Biochemist: The target is an antibiotic biosynthesis monooxygenase from Actinomycetota: MAKRVMIATMKANPGQRDELLAQFGDMFAVANAEAGTEVYTLVAGDDPDTVYMIEQYADQAAMDAHMGSESLAALYPKIGPFMADGGAVMGSVHQQLG

The starting nanobody, numbered sequentially along its chain, is: EVQLLESGGGEVQPGGSLRLSCAASGFTVRFADMSWYRQAPGKQREWVSIIKYYGKIFYAESVKGRFTISRDNAKNTLYLQMSSLRAEDTAVYYCARNRLKKGSTYTESDVDYWGQGTLVTVKP

Predicted complex (target, then binder):
Amino acid sequence: MAKRVMIATMKANPGQRDELLAQFGDMFAVANAEAGTEVYTLVAGDDPDTVYMIEQYADQAAMDAHMGSESLAALYPKIGPFMADGGAVMGSVHQQLG
Amino acid sequence: EVQLLESGGGEVQPGGSLRLSCAASGFTVRFADMSWYRQAPGKQREWVSIIKYYGKIFYAESVKGRFTISRDNAKNTLYLQMSSLRAEDTAVYYCARNRLKKGSTYTESDVDYWGQGTLVTVKP
């Protein structure tokens, strides 16, 4: 029953962070409707080029379902042109408030 | 279980072309950072190219303009199209899944799954 977390780090091309952020609307609507997606938080970083996505899933199956979704596949071509760099770290919730 | 199965290696003349394939199972190639590495005789395994989960592609300087990485999401398969091959391109070529690390260059320590490798020999 391990909840799964992904923290994606994105660096926008210089001056294009607003364009990058603008691509996520449809994905948010889908994520909000996904029963297994517990946290989906798009963060504008303090560095003006940086964006984070903080994600939490009920279990590995829920994470796999989101990661294989048509909506995510549609998102990636939209964000790619605005991204200079990107990566992610993953883990399991060990302890959490709430 | 993650598996990466390379094919398409062989012998080729200088200036020739070859296409490597890597069939993946146990995960979806579309959402991963997928890469090629190579190991020439007597040398350390070196990074060749990567296609990032968000679609951006990076190449090692030694192969820029000659090699093209691509993927076919429907077949869950990664490709490396090699052209203008030179003797120094002779190596065992490995398909790999990288950890989702930021950057435009990579080393073998960034890999979490390796294929078995396919030999490419470019005749002198």

Structural biologist: Every structure and binding outcome we discuss is a computational prediction, not a measurement.

Biochemist: The first step mutates the nanobody with K56L in CDR2 and K102Y in CDR3. K56 grazes target M83 and A84, while K102 lies against target D85 and G86. How does this variant bind compared with the start?

Structural biologist: It is predicted to bind about as well, so the start remains our template. L56 rests on target A84 and Y102 adds target T9 and K11, without evident benefit.

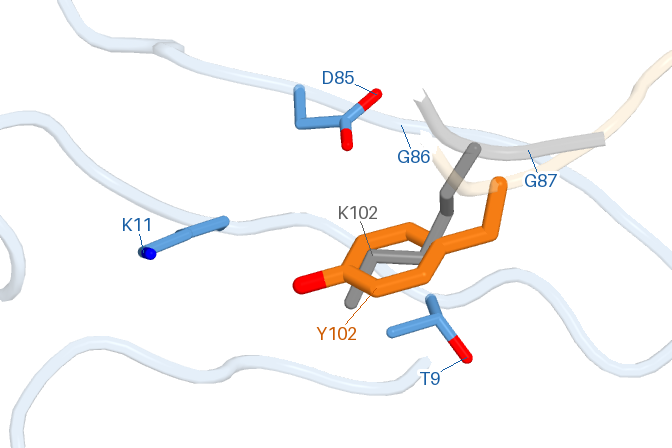
K102Y beside target T9, K11 and D85 to G87, with the old side chain gray, the new one orange and target residues blue. Each close-up shows one of several predicted models, with close polar atoms joined by dashes; the text goes by what most predictions agree on, which may be fewer bonds.

Biochemist: In CDR1, F31 sits against the target's helical residues M67, G68, L72, A73 and Y76. How does F31T change binding?

Structural biologist: It boosts predicted binding greatly and gives us a new template. T31 keeps target L72, A73 and Y76 and hydrogen-bonds to the M67 backbone. Nanobody R30 also gains target P77, and Y53 gains target G86. The smaller side chain probably lets the loop settle more comfortably against the helices.

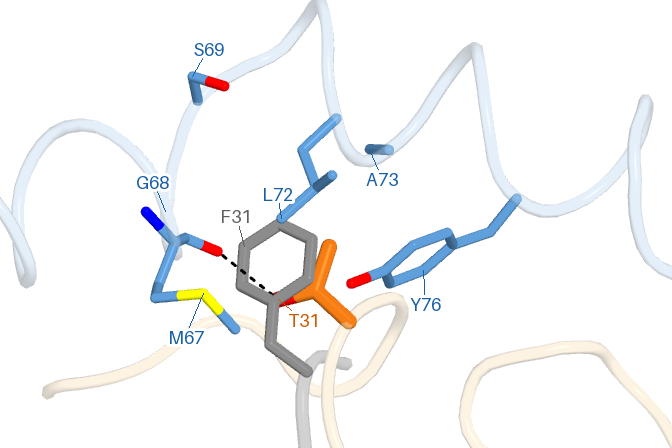
F31T among target M67, G68, S69, L72, A73 and Y76.

Biochemist: T31Q replaces that threonine, and G103K replaces a CDR3 glycine whose backbone bonds to target D85. Is the pair worth pursuing?

Structural biologist: No, it is predicted to bind far worse, and no reliable binding pose emerges. Glutamine may be too long, or the loop may need glycine's flexibility, but I cannot separate the two.

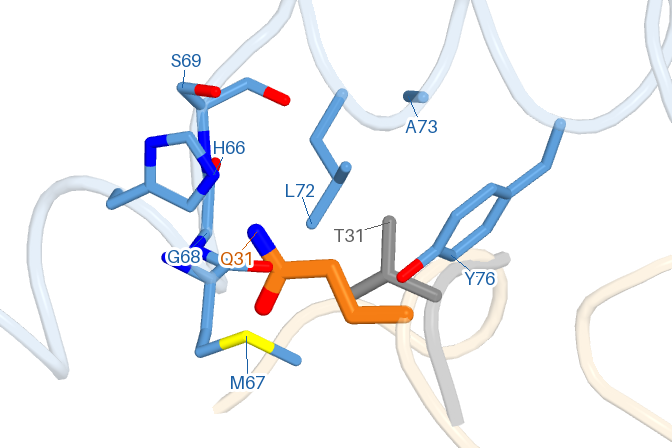
T31Q laid onto the template's pose, near target M67, L72, A73 and Y76.

Biochemist: Nanobody K102 now touches target T9, D85 and G86. True or false: K102R changes binding very little.

Structural biologist: True, by prediction, so the template stays. Arginine meets the same residues, although nanobody R30 loses target P77. The two long, positive side chains seem interchangeable here.

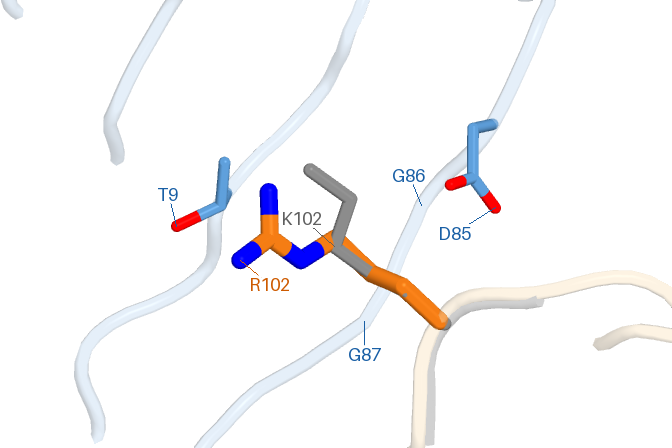
K102R beside target T9, D85, G86 and G87.

Biochemist: Next come T31V, L100R and K102L. T31 bonds to target M67, K102 touches target T9, D85 and G86, and L100 in CDR3 rests on target A88, pairing with its backbone. How does this variant compare?

Structural biologist: It is predicted to bind more tightly and becomes the template. R100 keeps the backbone pairing, touches target G87 and hydrogen-bonds to target Y76. L102 also adds target G87. V31 gives up target M67 and L72, and nanobody Y53 loses target G86. The CDR3 gains plausibly outweigh those losses, though no single mutation can take the credit.

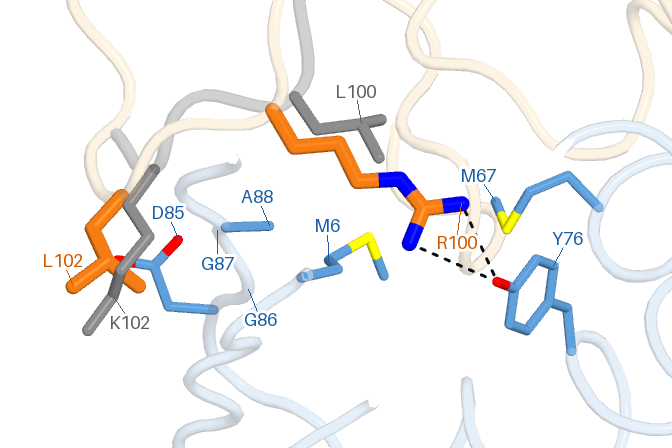
K102L and L100R with target M6, M67, Y76 and D85 to A88.

Biochemist: R100 thus links target Y76 to the strand at A88, K101 skims that strand, and L102 covers target T9 and D85 to G87. What do R100V, K101Q and L102D do to binding?

Structural biologist: They erode predicted binding severely. V100 loses target Y76, and Q101 remains marginal. D102 makes a backbone bond with target G86 but brings its negative charge close to target D85. That repulsion and the shortened reach at position 100 may both contribute.

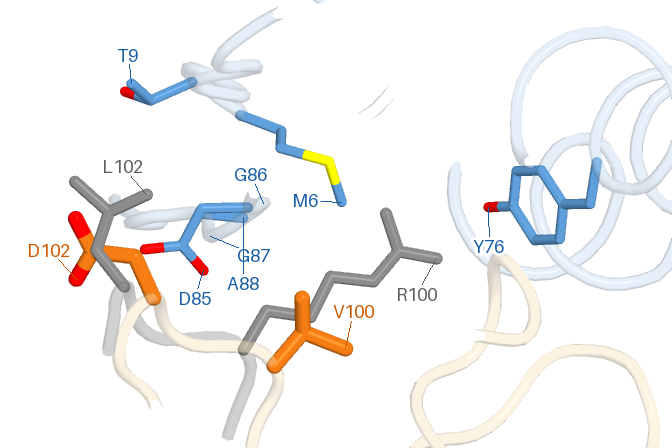
L102D and R100V with target T9, Y76 and D85 to A88.

Biochemist: In CDR2, Y54 lies against target M83, D85 and G86 and bonds to the G86 backbone. R100 and G103 bond to target Y76 and D85, respectively. Is Y54G with R100T and G103Q worth pursuing?

Structural biologist: No, expected binding is far worse, with no dependable pose. Removing the tyrosine ring probably costs packing, but either CDR3 mutation could hurt as well.

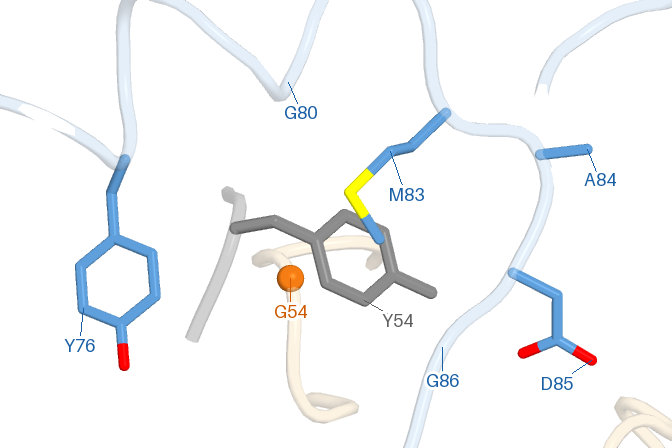
Y54G near target Y76, G80 and M83 to G86.

Biochemist: T28 in CDR1 has no steady contact, and K56 only brushes target M83 and A84. True or false: T28H with K56W changes binding very little.

Structural biologist: False; predicted binding deteriorates sharply, and the nanobody cannot be placed with confidence. The old contacts don't explain this. Perhaps bulky rings are hard to accommodate at the rim of the interface.

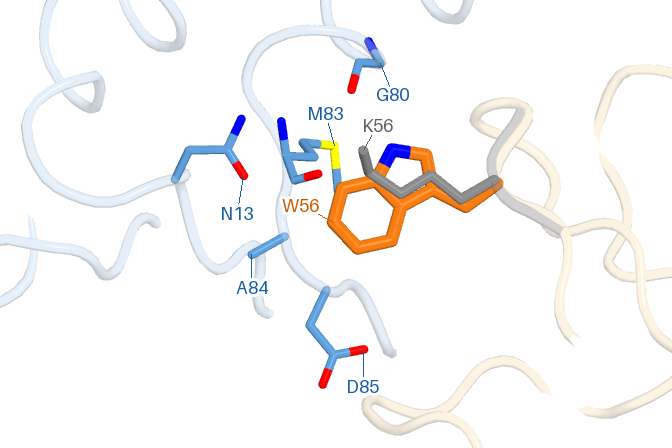
K56W laid onto the template's pose, near target N13, G80 and M83 to D85.

Biochemist: Now take R30Y, K52V and K56R. R30 touches target P77, K52 in CDR2 bonds to the target's G86 backbone, and K56 grazes target M83 and A84. How does this variant bind?

Structural biologist: Much like the template in the prediction, so it isn't carried forward. Y30 skims target Y76, V52 has no steady contact, and nanobody Y54 loses its packing against target G86. R56 bonds to the target's A84 backbone, which may compensate.

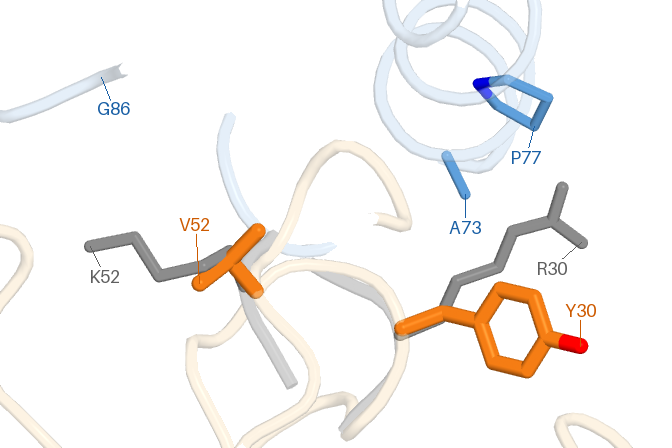
R30Y and K52V with target A73, P77 and G86.

Biochemist: Y54D and G103S alter two residues that bond to the target strand, at G86 and D85 respectively. How do they change binding?

Structural biologist: They erode it heavily in the model, leaving no trustworthy pose. Aspartate removes the ring and would put an acid near target D85, while serine may restrict the CDR3 backbone. Either could be responsible.

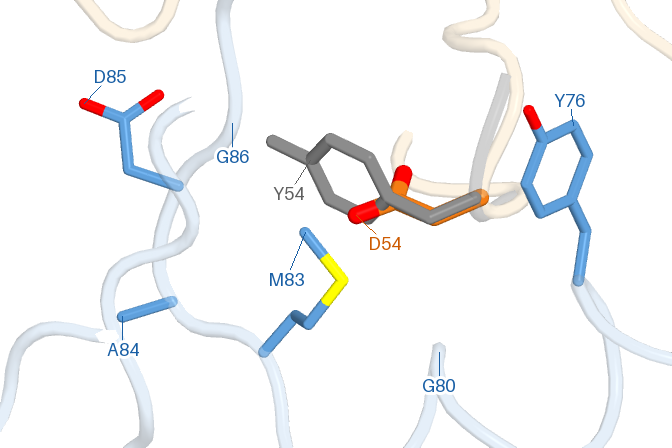
Y54D laid onto the template's pose, near target Y76, G80 and M83 to G86.

Biochemist: Consider R30W, Y54I and K56F. R30 rests on target P77, Y54 on target M83, D85 and G86, and K56 just reaches target M83 and A84. Is this worth pursuing?

Structural biologist: No, it is predicted to bind far worse, and in a different pose. There I54 touches target G87 and A88 and bonds through its backbone to target Y76. F56 meets target M10, Y76, I79, M83, G86 and G87. This hydrophobic packing apparently cannot replace the original arrangement.

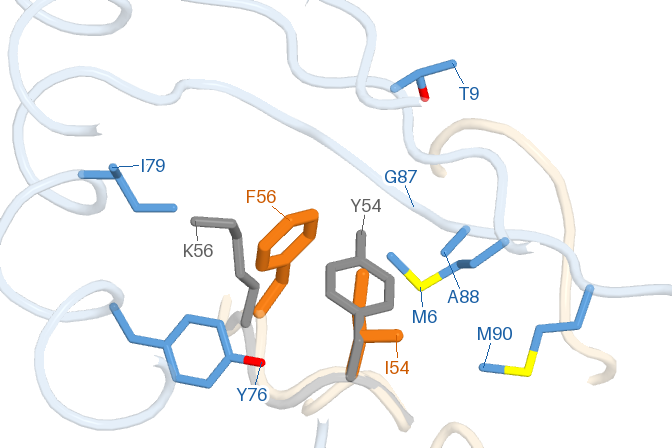
Y54I and K56F, with the old binder laid onto the new pose, near target Y76, I79, G87 and A88.

Biochemist: R30 touches target P77, V31 target A73 and Y76, and L102 target T9 and D85 to G87. True or false: R30S, V31T and L102I together change binding very little.

Structural biologist: True, as computed, and the template stands. T31 recovers target L72 and the M67 bond, I102 matches leucine's contacts, and S30 grazes target A73 and Y76. Nanobody Y54 gains target I79 but loses its bond and packing with target G86, so the changes may cancel.

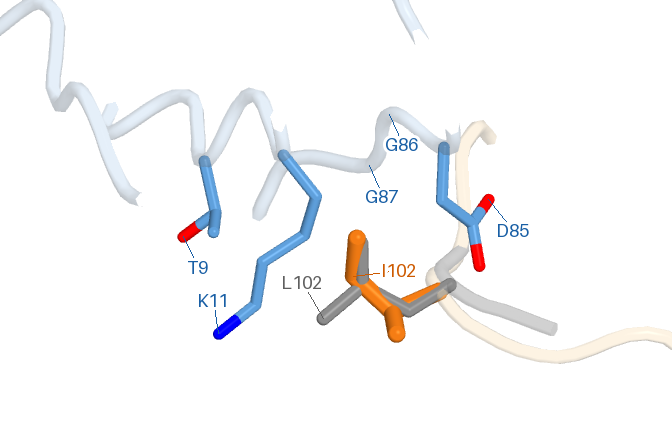
L102I beside target T9, K11 and D85 to G87.

Biochemist: The next step is V31L, R100G and L102I. V31 and L102 start with those same contacts, and R100 engages target Y76, G87 and A88. How does the variant compare?

Structural biologist: It is predicted to bind much more weakly. G100 keeps only the backbone bond with target A88, L31 adds target G68 and L72, and I102 preserves leucine's contacts. Since the previous step tolerates I102, I suspect the missing arginine side chain, the extra bulk at 31, or both.

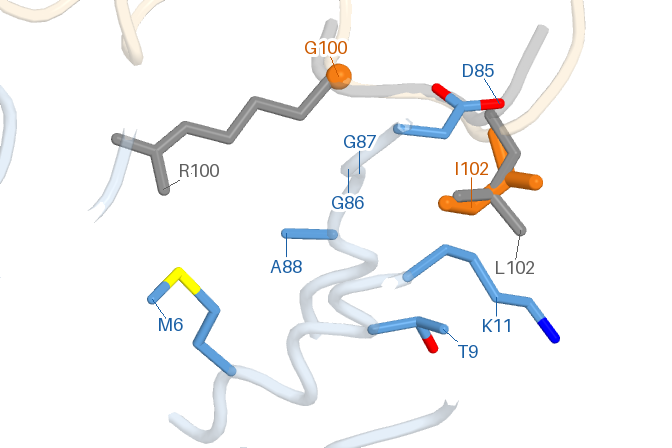
L102I and R100G with target M6, T9, K11 and D85 to A88.

Biochemist: How do R30S and R100L change binding, given that these arginines engage target P77 and target Y76, G87 and A88, respectively?

Structural biologist: They leave predicted binding about as is, so we keep the template. S30 makes only glancing contact, and L100 lies against target G87 and A88 without arginine's hydrogen bonds. Nanobody V31 gains target L72, and Y53 gains target G86. A sizeable side chain at 100 may matter more than its charge.

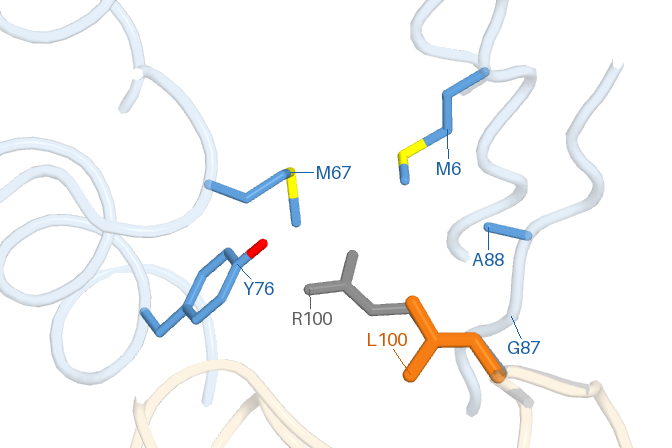
R100L with target M6, M67, Y76, G87 and A88.

Biochemist: What about T28Q, R30K and Y54R? T28 has no stable partner, R30 touches target P77, and Y54 covers target M83, D85 and G86. Is that worth pursuing?

Structural biologist: No, modelled binding is far worse, without a convincing pose. Arginine may be a poor substitute for tyrosine's flat ring, though the CDR1 mutations could share the blame.

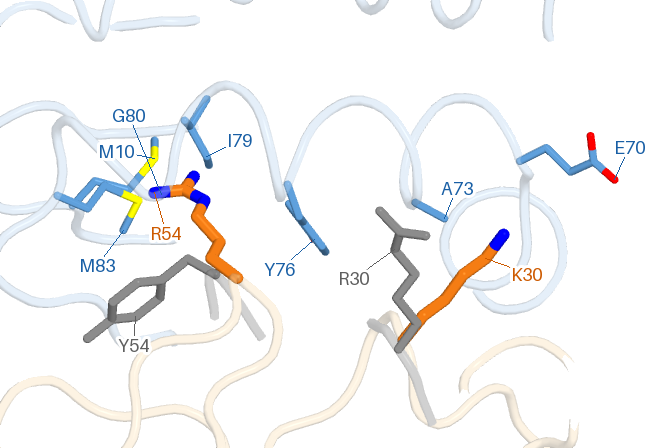
Y54R and R30K laid onto the template's pose, near target A73, Y76, I79, G80 and M83.

Biochemist: Y54 and L102 both press on target D85 and G86, while K56 skims target M83 and A84. True or false: Y54L, K56L and L102R change binding very little.

Structural biologist: False; predicted binding deteriorates greatly, and the pose is uncertain. Earlier templates tolerate L56 and R102, so suspicion falls on Y54L. Hydrophobicity alone seems insufficient there.

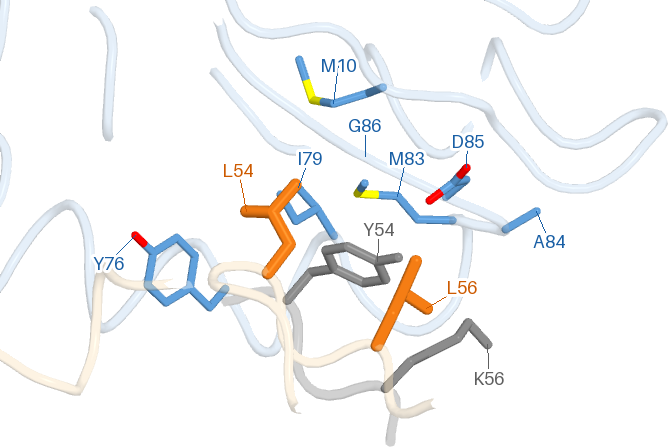
Y54L and K56L near target M10, Y76, I79 and M83 to G86.

Biochemist: Now pair R30A with V31T. R30 rests on target P77, and V31 on target A73 and Y76. How does this variant bind?

Structural biologist: More tightly than the template, by prediction, so it takes over. A30 only brushes target A73 and Y76, while T31 adds target L72 and the M67 backbone bond. Threonine offers a hydroxyl in a side chain of valine's size, which probably helps. Unlike in the earlier V31T combination, nanobody Y54 also keeps its bond to target G86. Alanine may contribute too.

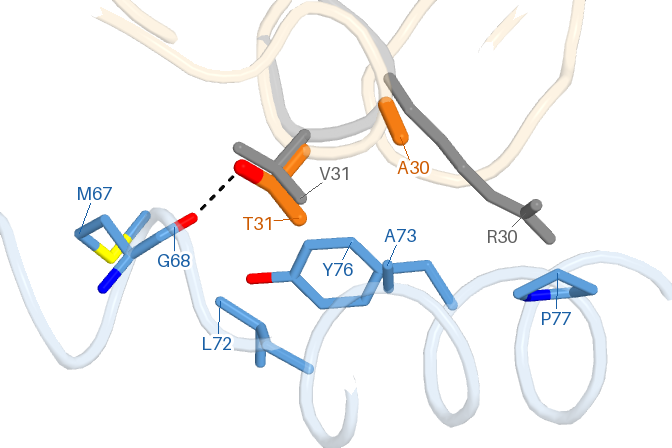
V31T and R30A with target M67, G68, L72, A73, Y76 and P77.

Biochemist: Here R100 lies along target Y76, G87 and A88, bonding to Y76 and A88, while K101 grazes target D85 to A88. What do R100N and K101F do?

Structural biologist: They erode expected binding sharply. N100 retains only the backbone pairing with target A88, and F101 hardly engages the strand. Asparagine probably cannot supply the lost packing, though a cost from phenylalanine remains possible.

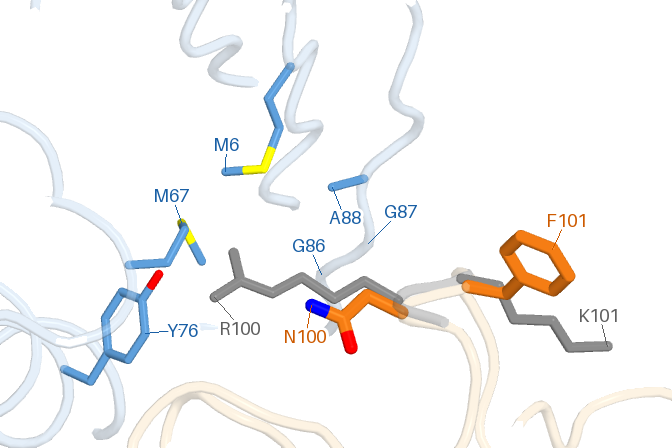
R100N and K101F with target M6, M67, Y76 and G86 to A88.

Biochemist: T28 now brushes target M67 and G68, while T31 bonds to target M67 and touches L72, A73 and Y76. True or false: T28H with T31Y changes binding very little.

Structural biologist: False; computed binding falls a long way. H28 grazes target G68. Y31 touches target M67, G68, A73 and Y76 and bonds to the S69 backbone, but loses L72 and the M67 bond. As with phenylalanine, a ring seems to suit this site poorly, although H28 also appears in another much weaker variant.

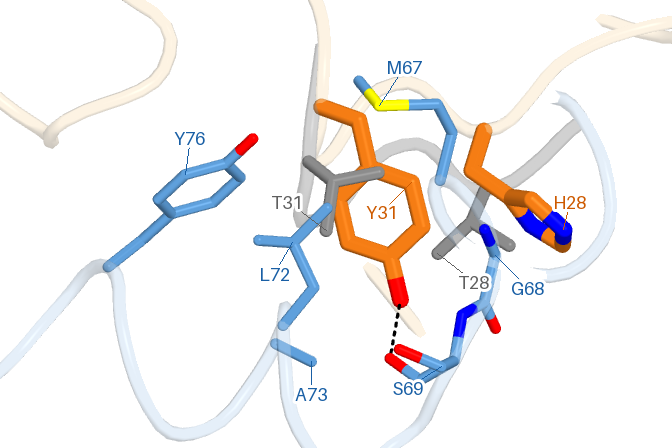
T31Y and T28H among target M67, G68, S69, L72, A73 and Y76.

Biochemist: Which design is best overall?

Structural biologist: The template carrying R30A, F31T, L100R and K102L. It is predicted to bind far better than the start, with a confidently modelled interface: EVQLLESGGGEVQPGGSLRLSCAASGFTVATADMSWYRQAPGKQREWVSIIKYYGKIFYAESVKGRFTISRDNAKNTLYLQMSSLRAEDTAVYYCARNRRKLGSTYTESDVDYWGQGTLVTVKP

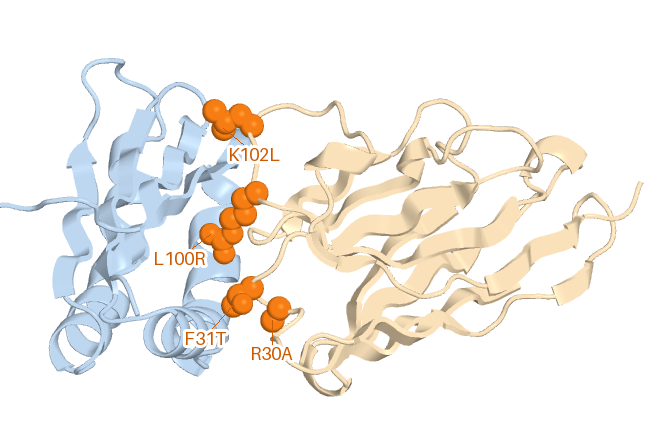
The final complex, with the target pale blue, the binder pale orange and side chains that differ from the start as orange spheres.

Biochemist: So what does this target want from a binder?

Structural biologist: The predictions favor gripping both its helical patch, from M67 to Y76, and its strand, from A84 to A88. Against the helices they prefer threonine at nanobody position 31, small and able to bond to the backbone. Valine is workable, while every larger residue tried belongs to a much weaker design.

Along the strand they favor nanobody Y54 for packing and hydrogen bonding, arginine or leucine at 100, and glycine at 103. Position 102 accepts hydrophobic or positive side chains, with leucine in the best design. There, nanobody K52 and K56 also bond to the target backbone at G86 and M83, and Y53 rests on target Y76. Position 30 needs no long side chain.

The predictions argue against replacing nanobody Y54 or G103, shrinking position 100 to glycine, valine, threonine or asparagine, or placing an acid beside target D85. They also suggest caution with rings at 28 and 56. These warnings come from combined mutations, so they are less certain than the preference for threonine over phenylalanine at 31.